A tyrosine on a β-strand of the target met the binder in two ways, offering its backbone for hydrogen bonds and its ring for packing. The target was an IS200/IS605 family transposase from a Candidatus Lokiarchaeota archaeon, and its partner was a 76-residue minibinder. All structures and binding changes described here were predicted by computation, not observed in experiments.

Target sequence: MIRYNKDLHRVYSLIYHLIFAVKYRQQVFVEDIGIIGDIKDKTIDLSEGFEVEVLEIECGIEHIHLVISAKPTLDMTKYIHIVKGHSSSYIRDKYSDFFSDILWGNHFWSQSYIIATTGNVSTDVLKRYVEEQRGRDISAD

Starting binder: QESKLRRRRQKSPDGKVDIEVFLNTYKGDPDSDDWAVIMDVAVNDGNGEYVPKALGDLTEAQLKHAFSVAFDMMFE

In silico complex, binder last:
């Protein structure tokens, strides 16, 4: 007996690990103004429009780590372009006072983004990584 | 269409993690401003041979070091 739709659905999902870096490594993702939560929520909302499931999302001080599940037919270039463009516009508009002192020019994200097509990475590992990048030593349990 | 491969072998500061990071940079769509940087990692097997590993198969220490190396390479 063939489980047609269930097995076909599982075969279509691929896991991607993506890293978007802020241009010039500007340290914009401070923890006390709400910007981190807002960019995570906006990224998730934009991803839903592409049928992309965000499995993990963590934000370091100058970059975002994103682990996604997507169909092999996803137009990855278009997905990246839309997510970077719209998340940039949203954050720059919402936090315009904050950015008036920091950013110059029209670019928020670096043009380069890192992509790896390997398996899932746990939330705890990503959280410890971003905390260590912020200079906090979190003892492993 | 144009691709550039960079590689770096780098031990962690404490010497306990020894990996090689590969970054292969593509402009995936000629109409896009974005550059895709494909990251791959190999781990020293203890005999000086670097064996490719999926990110999900890395230890936490290896993965964190690999991201740090890749991130620095991207901004150089």
């Amino acid at each position: 007996m063939i489980r047609y739709n269930k097995d076909l659905h599982r075969v279509y999902s691929l896991i991607y690990h993506l890293i978007f870096a802020v241009k010039y490594r500007q340290q914009v993702f401070v923890e006390d103004i709400g910007i981190i939560g807002d960019i995570k929520d906006k990224t998730i909302d934009l991803s839903e429009g592409f049928e992309v499931e965000v499995l993990e999302i963590e934000c370091g001080i100058e970059h975002i780590h994103l682990v996604i599940s997507a169909k092999p037919t996803l137009d990855m270039t278009k997905y990246i372009h839309i997510v970077k463009g719209h998340s940039s516009s949203y954050i720059r508009d919402k936090y315009s006072d904050f950015f008036s002192d920091i950013l110059w020019g029209n670019h928020f994200w670096s043009q380069s983004y890192i992509i790896a097509t390997t398996g899932n990475v746990s939330t705890d590992v990503l959280k410890r990584y971003v905390e260590e990048q912020r200079g906090r030593d979190i003892s492993a349990d | 269409q144009e691709s550039k491969l960079r590689r770096r072998r780098q031990k962690s500061p404490d010497g306990k993690v020894d990996i090689e990071v590969f970054l292969n940079t593509y402009k995936g769509d000629p109409d896009s401003d974005d550059w895709a940087v494909i990251m791959d990692v190999a781990v020293n097997d203890g005999n000086g041979e670097y064996v490719p590993k999926a990110l999900g198969d890395l230890t936490e220490a290896q993965l964190k070091h690999a991201f740090s190396v890749a991130f620095d390479m991207m901004f150089e």

The binder's third strand paired with the target's backbone around that tyrosine, Y113. The binder's helix lay across target strand residues such as I19 and I114, with salt bridges to the target's R25, R128 and E132. Each trial altered the template, meaning the best design up to that point.

## Trial 1: positions 34, 60 and 75

Relative to the template, D to S at position 34, E to D at position 60 and F to R at position 75 were together predicted to bind worse. S34 traded a salt bridge with the target's K84 for a hydrogen bond, and the shorter D60 lost the target's V125 and R128. R75 paired with the target's E62 but brought positive charge close to its R25. Any of these could have hurt, and none was kept.

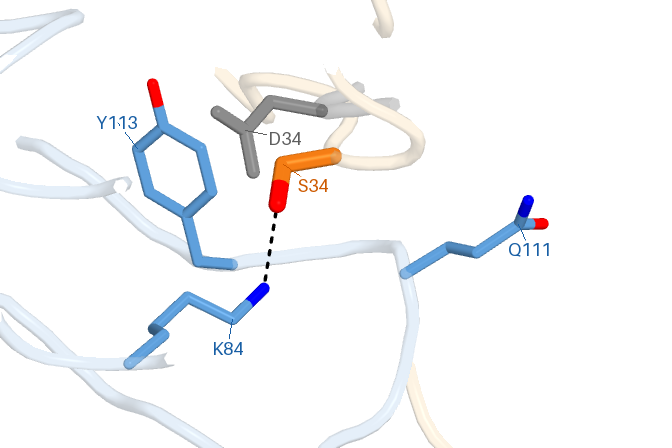
D to S at position 34, with the old binder laid onto the new pose: old side chain gray, new one orange, and target K84, Q111 and Y113 blue. These views use one predicted model apiece and draw its polar contacts as dashes; the text follows the consensus of the predictions, so the two can differ.

## Trial 2: position 37

The next variant carried V to N at position 37, and its predicted binding was stronger than the template's. N37 preserved the backbone pairing with the target's Y113 and I115 and added a hydrogen bond to the Y113 backbone. An amide side chain can make such a bond where valine cannot, which may explain the gain. This became the template.

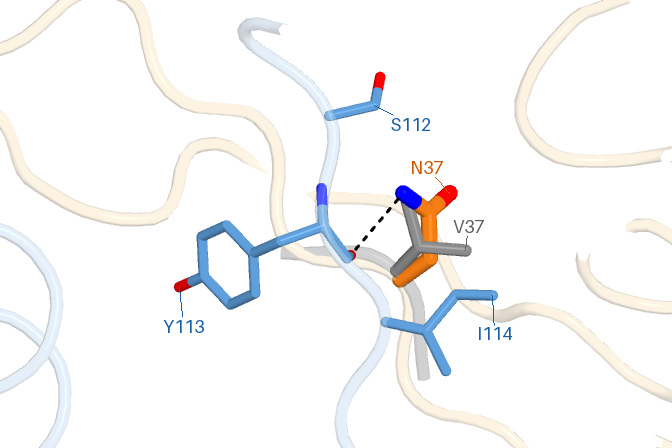
V to N at position 37, beside target S112, Y113 and I114.

## Trial 3: position 74

For modelled binding, M to I at position 74 was about neutral. Methionine had rested against the target's S112, Y113 and I114, whereas isoleucine reached only I114. That hydrophobic contact was apparently enough, but the template kept M74.

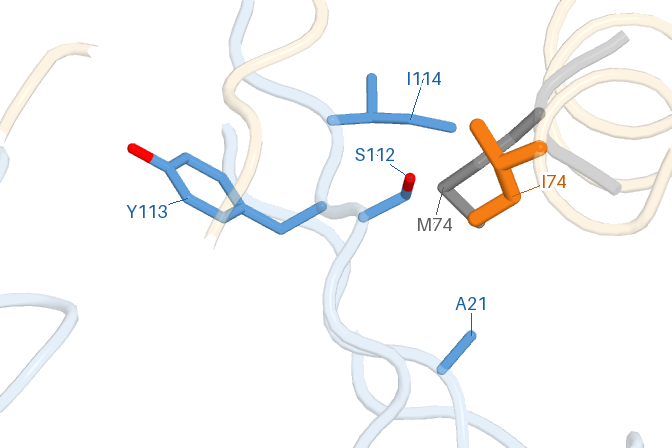
M to I at position 74, with target A21, S112, Y113 and I114.

## Trial 4: position 37

With N to P at position 37, the binder was expected to bind far worse than the template. No reliable bound structure emerged, so the new contacts were unknown. Proline lacks a backbone NH and fits poorly in strands, so it probably disrupted the pairing with the target's Y113 and I115. N37 stayed.

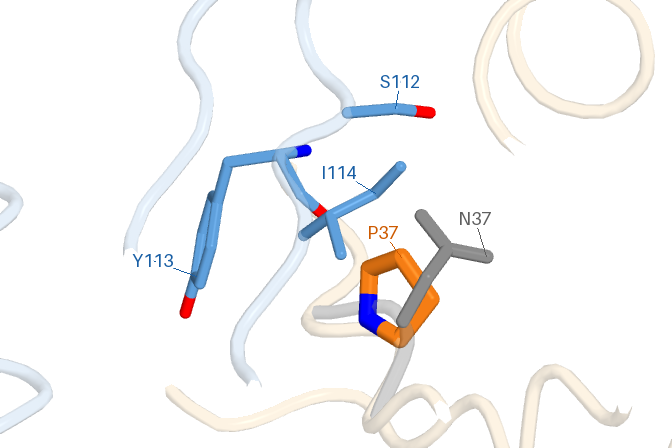
N to P at position 37, with target S112, Y113 and I114.

## Trial 5: positions 35, 36 and 67

This variant combined W to V at position 35, A to I at position 36 and F to H at position 67, and its computed binding was weaker than the template's. V35 kept the strand pairing, and I36 added contact with the target's V130. H67 hydrogen-bonded to the target's H17 but lost its Y129, and the binder shifted. A polar ring may have suited this partly hydrophobic patch poorly, though the three substitutions were not separated. All were dropped.

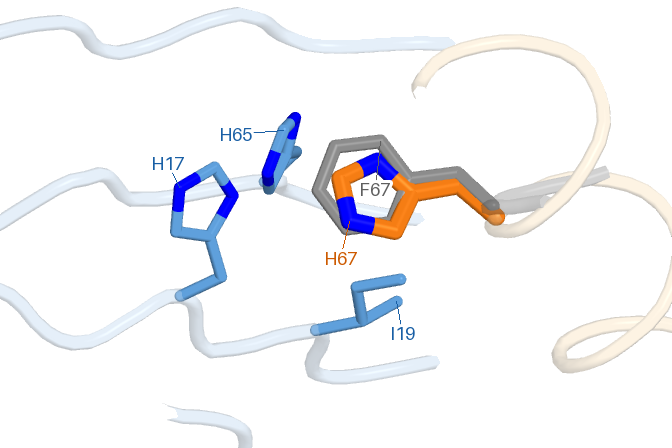
F to H at position 67, with target H17, I19 and H65 and the old binder laid onto the new pose.

## Trial 6: position 60

As far as predicted binding went, E to W at position 60 made little difference, and it was not retained. Glutamate had touched the target's V125 and formed a salt bridge with its R128, while tryptophan found no lasting partner. This suggested that the bridge contributed little, as is common for charge pairs exposed to water.

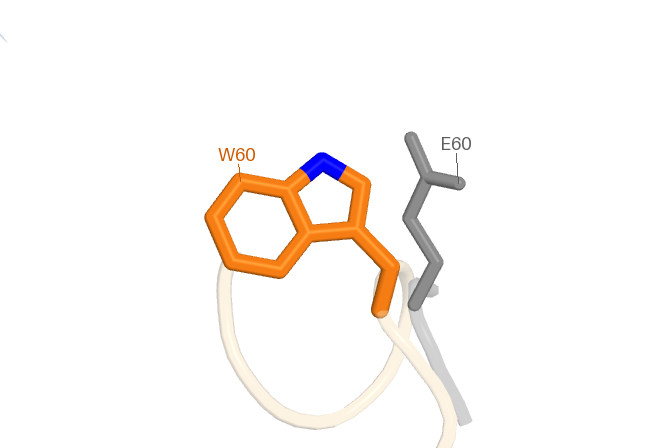
E to W at position 60, with the old binder laid onto the new pose and no target residue near enough to draw.

## Trial 7: position 33

With D to E at position 33, the binder was predicted to bind about as well as the template. This loop residue exchanged packing against the target's Q111 for a backbone hydrogen bond to it. With the charge unchanged, the trade seemed an even one, and D33 remained.

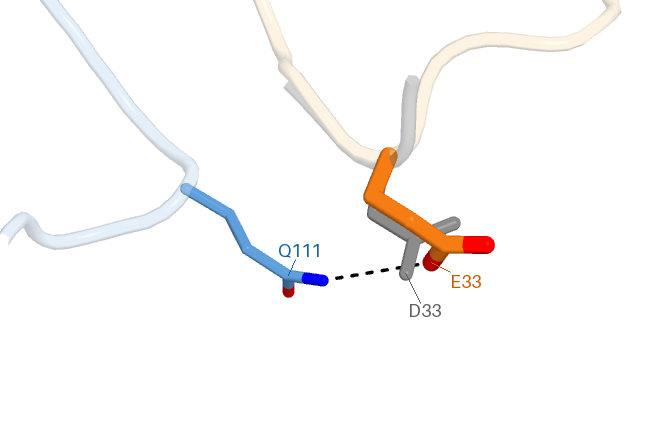
D to E at position 33, beside target Q111.

## Trial 8: position 71

For the variant with F to L at position 71, modelled binding was stronger than the template's. From the binder's helix, phenylalanine had contacted the target's I19, A21, R25, E62 and H63, of which leucine kept only R25 and H63. The contacts did not explain the gain, though a smaller side chain may have fitted more comfortably. L71 was carried forward.

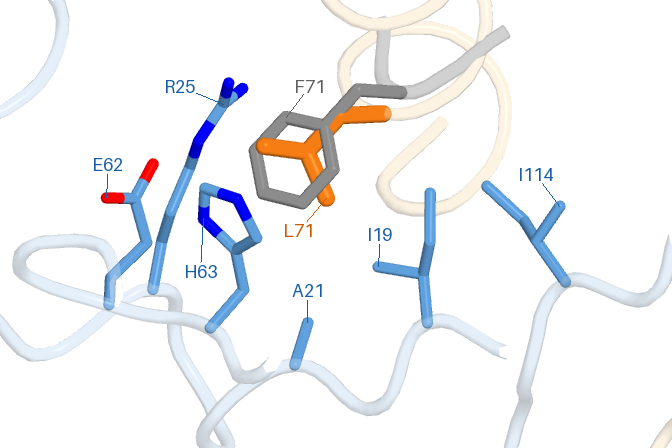
F to L at position 71, among target I19, A21, R25, E62, H63 and I114.

## Trial 9: positions 35, 39 and 55

Together, W to K at position 35, M to L at position 39 and L to V at position 55 were roughly neutral for predicted binding. Both strand positions kept their backbone hydrogen bonds, which many side chains can support. L39 gained contact with the target's A116 while V55 only grazed it, perhaps a balanced exchange. The template was unchanged.

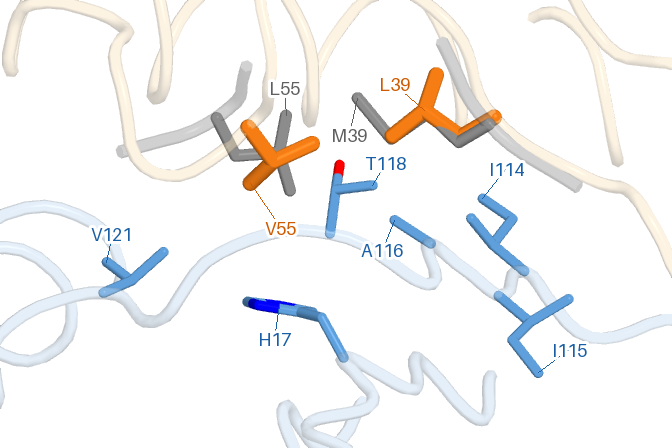
L to V at position 55 and M to L at position 39, with target H17, I114, I115, A116, T118 and V121.

## Trial 10: position 67

Relative to the template, M in place of F at position 67 was expected to bind about the same. Methionine held on to the target's I19 and H65 but not its H17 or Y129. The binder also shifted, and its E60 lost the salt bridge. A flexible hydrophobic chain seemed an adequate stand-in for the ring, but it was not adopted.

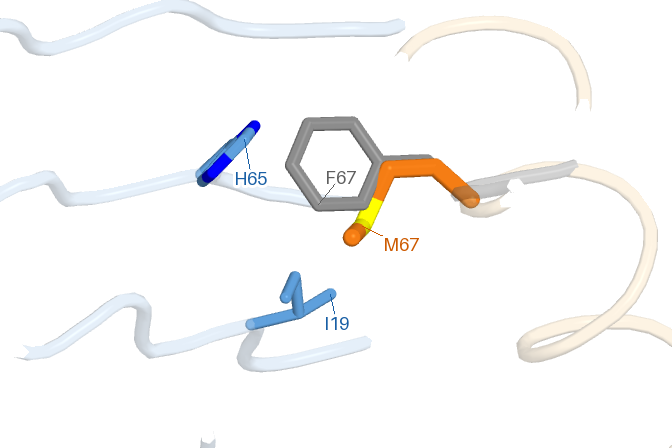
F to M at position 67, with target I19 and H65 and the old binder laid onto the new pose.

## Trial 11: positions 35, 64 and 75

Here the substitutions were W to T at position 35, K to Y at position 64 and F to T at position 75, and predicted binding was weaker than the template's. T35 maintained the strand pairing, but Y64 could not form the salt bridge to the target's E132. T75 hydrogen-bonded to the target's R25 and lost its A21. As in trial 1, removing the F75 ring was a plausible cost, though neither trial isolated it. The variant was set aside.

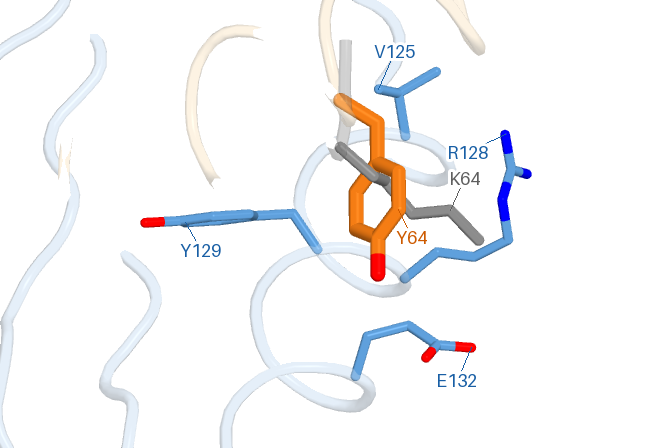
K to Y at position 64, with target V125, R128, Y129 and E132.

## Trial 12: position 64

In terms of computed binding, K to M at position 64 was about neutral. Methionine gave up the salt bridge but lay against R128, Y129 and E132 on the target's helix. Packing by a long side chain may thus have been as useful as the charge. The template kept K64.

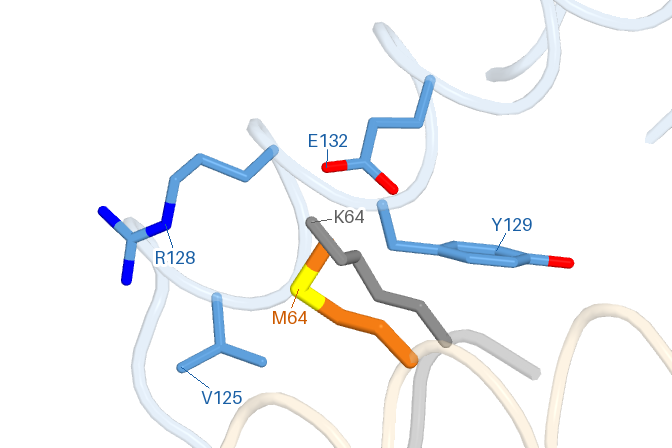
K to M at position 64, with target V125, R128, Y129 and E132.

## Trial 13: position 74

With M to S at position 74, the binder was predicted to bind far worse than the template. Methionine had spanned the target's A21, S112, Y113 and I114, whereas serine made no persistent contact. The binder moved, and its D34 lost the salt bridge to the target's K84. Since isoleucine had been tolerated, this position appeared to need hydrophobic bulk. M74 stayed.

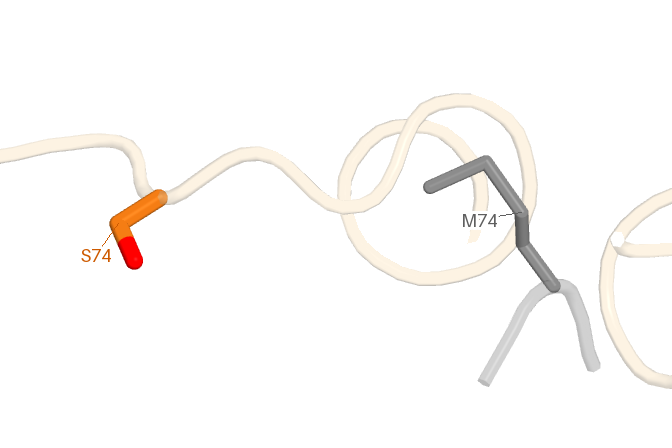
M to S at position 74, with the old binder laid onto the new pose and no target residue near enough to draw.

## Trial 14: positions 29, 55 and 74

The variant with D to E at position 29, L to M at position 55 and M to E at position 74 had far weaker predicted binding than the template and was discarded. It could not be placed on the target with confidence. Previously, D29 had touched the target's T77, and L55 its A116. Those two substitutions were conservative, so a charge facing the target's A21 and I114 was the likeliest cause, consistent with trial 13 but unproven.

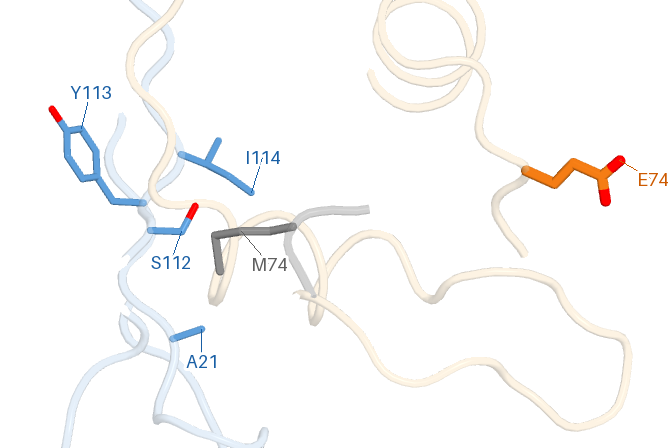
M to E at position 74, with the variant laid onto the earlier pose beside target A21, S112, Y113 and I114.

## Trial 15: positions 34, 60 and 67

Taken together, D to E at position 34, E to A at position 60 and F to I at position 67 were beneficial for predicted binding. E34 kept the salt bridge to the target's K84. A60 lost its own bridge but nestled against the target's V125, R128 and Y129, while I67 contacted the target's I19, H63, H65 and Y129.

Nearby, the binder's L63 moved from the target's V121 to its H65 and Y129, and the binder's K64 lost its salt bridge. Closer nonpolar packing may have outweighed the lost charge pairs, although no single substitution could be credited. All three entered the template.

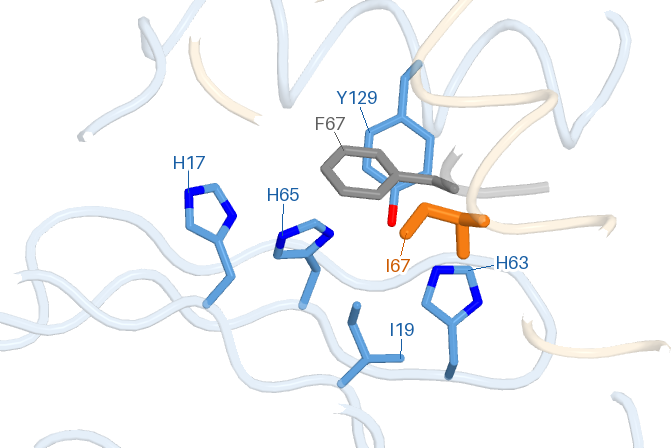
F to I at position 67, among target H17, I19, H63, H65 and Y129.

## Trial 16: position 55

Relative to the template, L to I at position 55 was modelled as binding about the same. Isoleucine still touched the target's H17 and A116, but the backbone hydrogen bond to its T118 disappeared. The binder shifted, with gains and losses elsewhere that may have cancelled. L55 was retained.

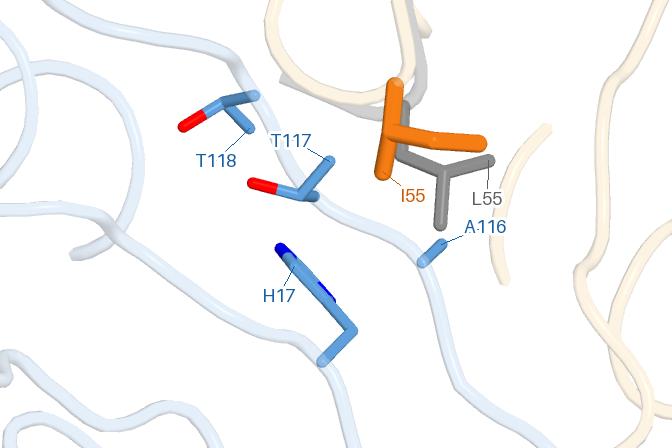
L to I at position 55, with target H17, A116, T117 and T118 and the old binder laid onto the new pose.

## Trial 17: position 68

For the variant with S to D at position 68, predicted binding was on par with the template's. Both side chains merely brushed the target's R25, so the added negative charge apparently sat too far away to form a salt bridge. S68 remained.

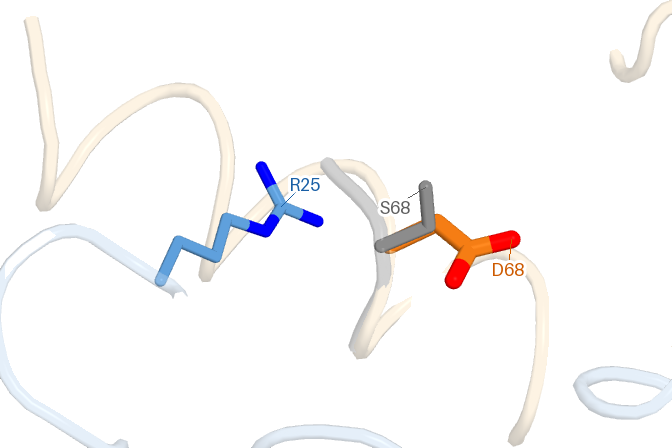
S to D at position 68, near target R25.

## The best design and what the target favored

The design from trial 15 ranked best overall and was predicted to bind far better than the start. It carried E34, N37, A60, I67 and L71, and its interface was modelled with confidence.

Final binder: QESKLRRRRQKSPDGKVDIEVFLNTYKGDPDSDEWANIMDVAVNDGNGEYVPKALGDLTAAQLKHAISVALDMMFE

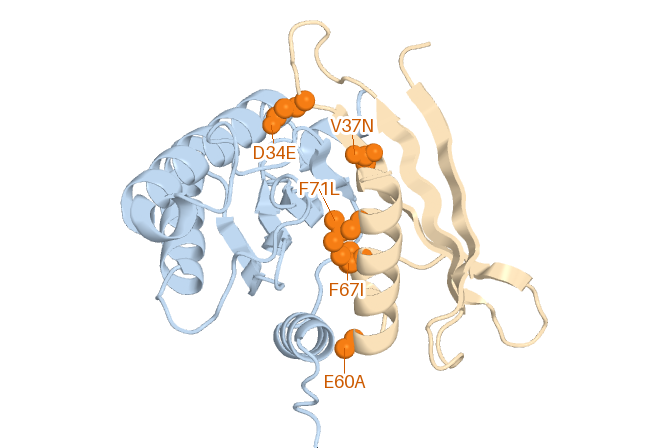
The final complex, with the target pale blue, the binder pale orange and the side chains that differ from the start as orange spheres.

The predictions favored a binder strand whose positions 35, 37 and 39 paired with the backbone of the target's Q111, Y113 and I115. That pairing survived varied side chains at 35, while asparagine at 37 added a hydrogen bond. Just before the strand, an acidic residue at 34 met the target's K84.

On the binder's helix, they favored hydrophobic bulk at 74 against the target's I114, leucine over phenylalanine at 71, and a nonpolar residue at 67, with isoleucine there accompanied by alanine at 60 in the best design. That design also kept F75 and D72 against the target's R25, whereas the salt bridges from binder positions 60 and 64 appeared dispensable. The choices to avoid were proline at 37 and a small polar residue at 74, and, on less direct evidence, a charge at 74, histidine at 67 and loss of the ring at 75.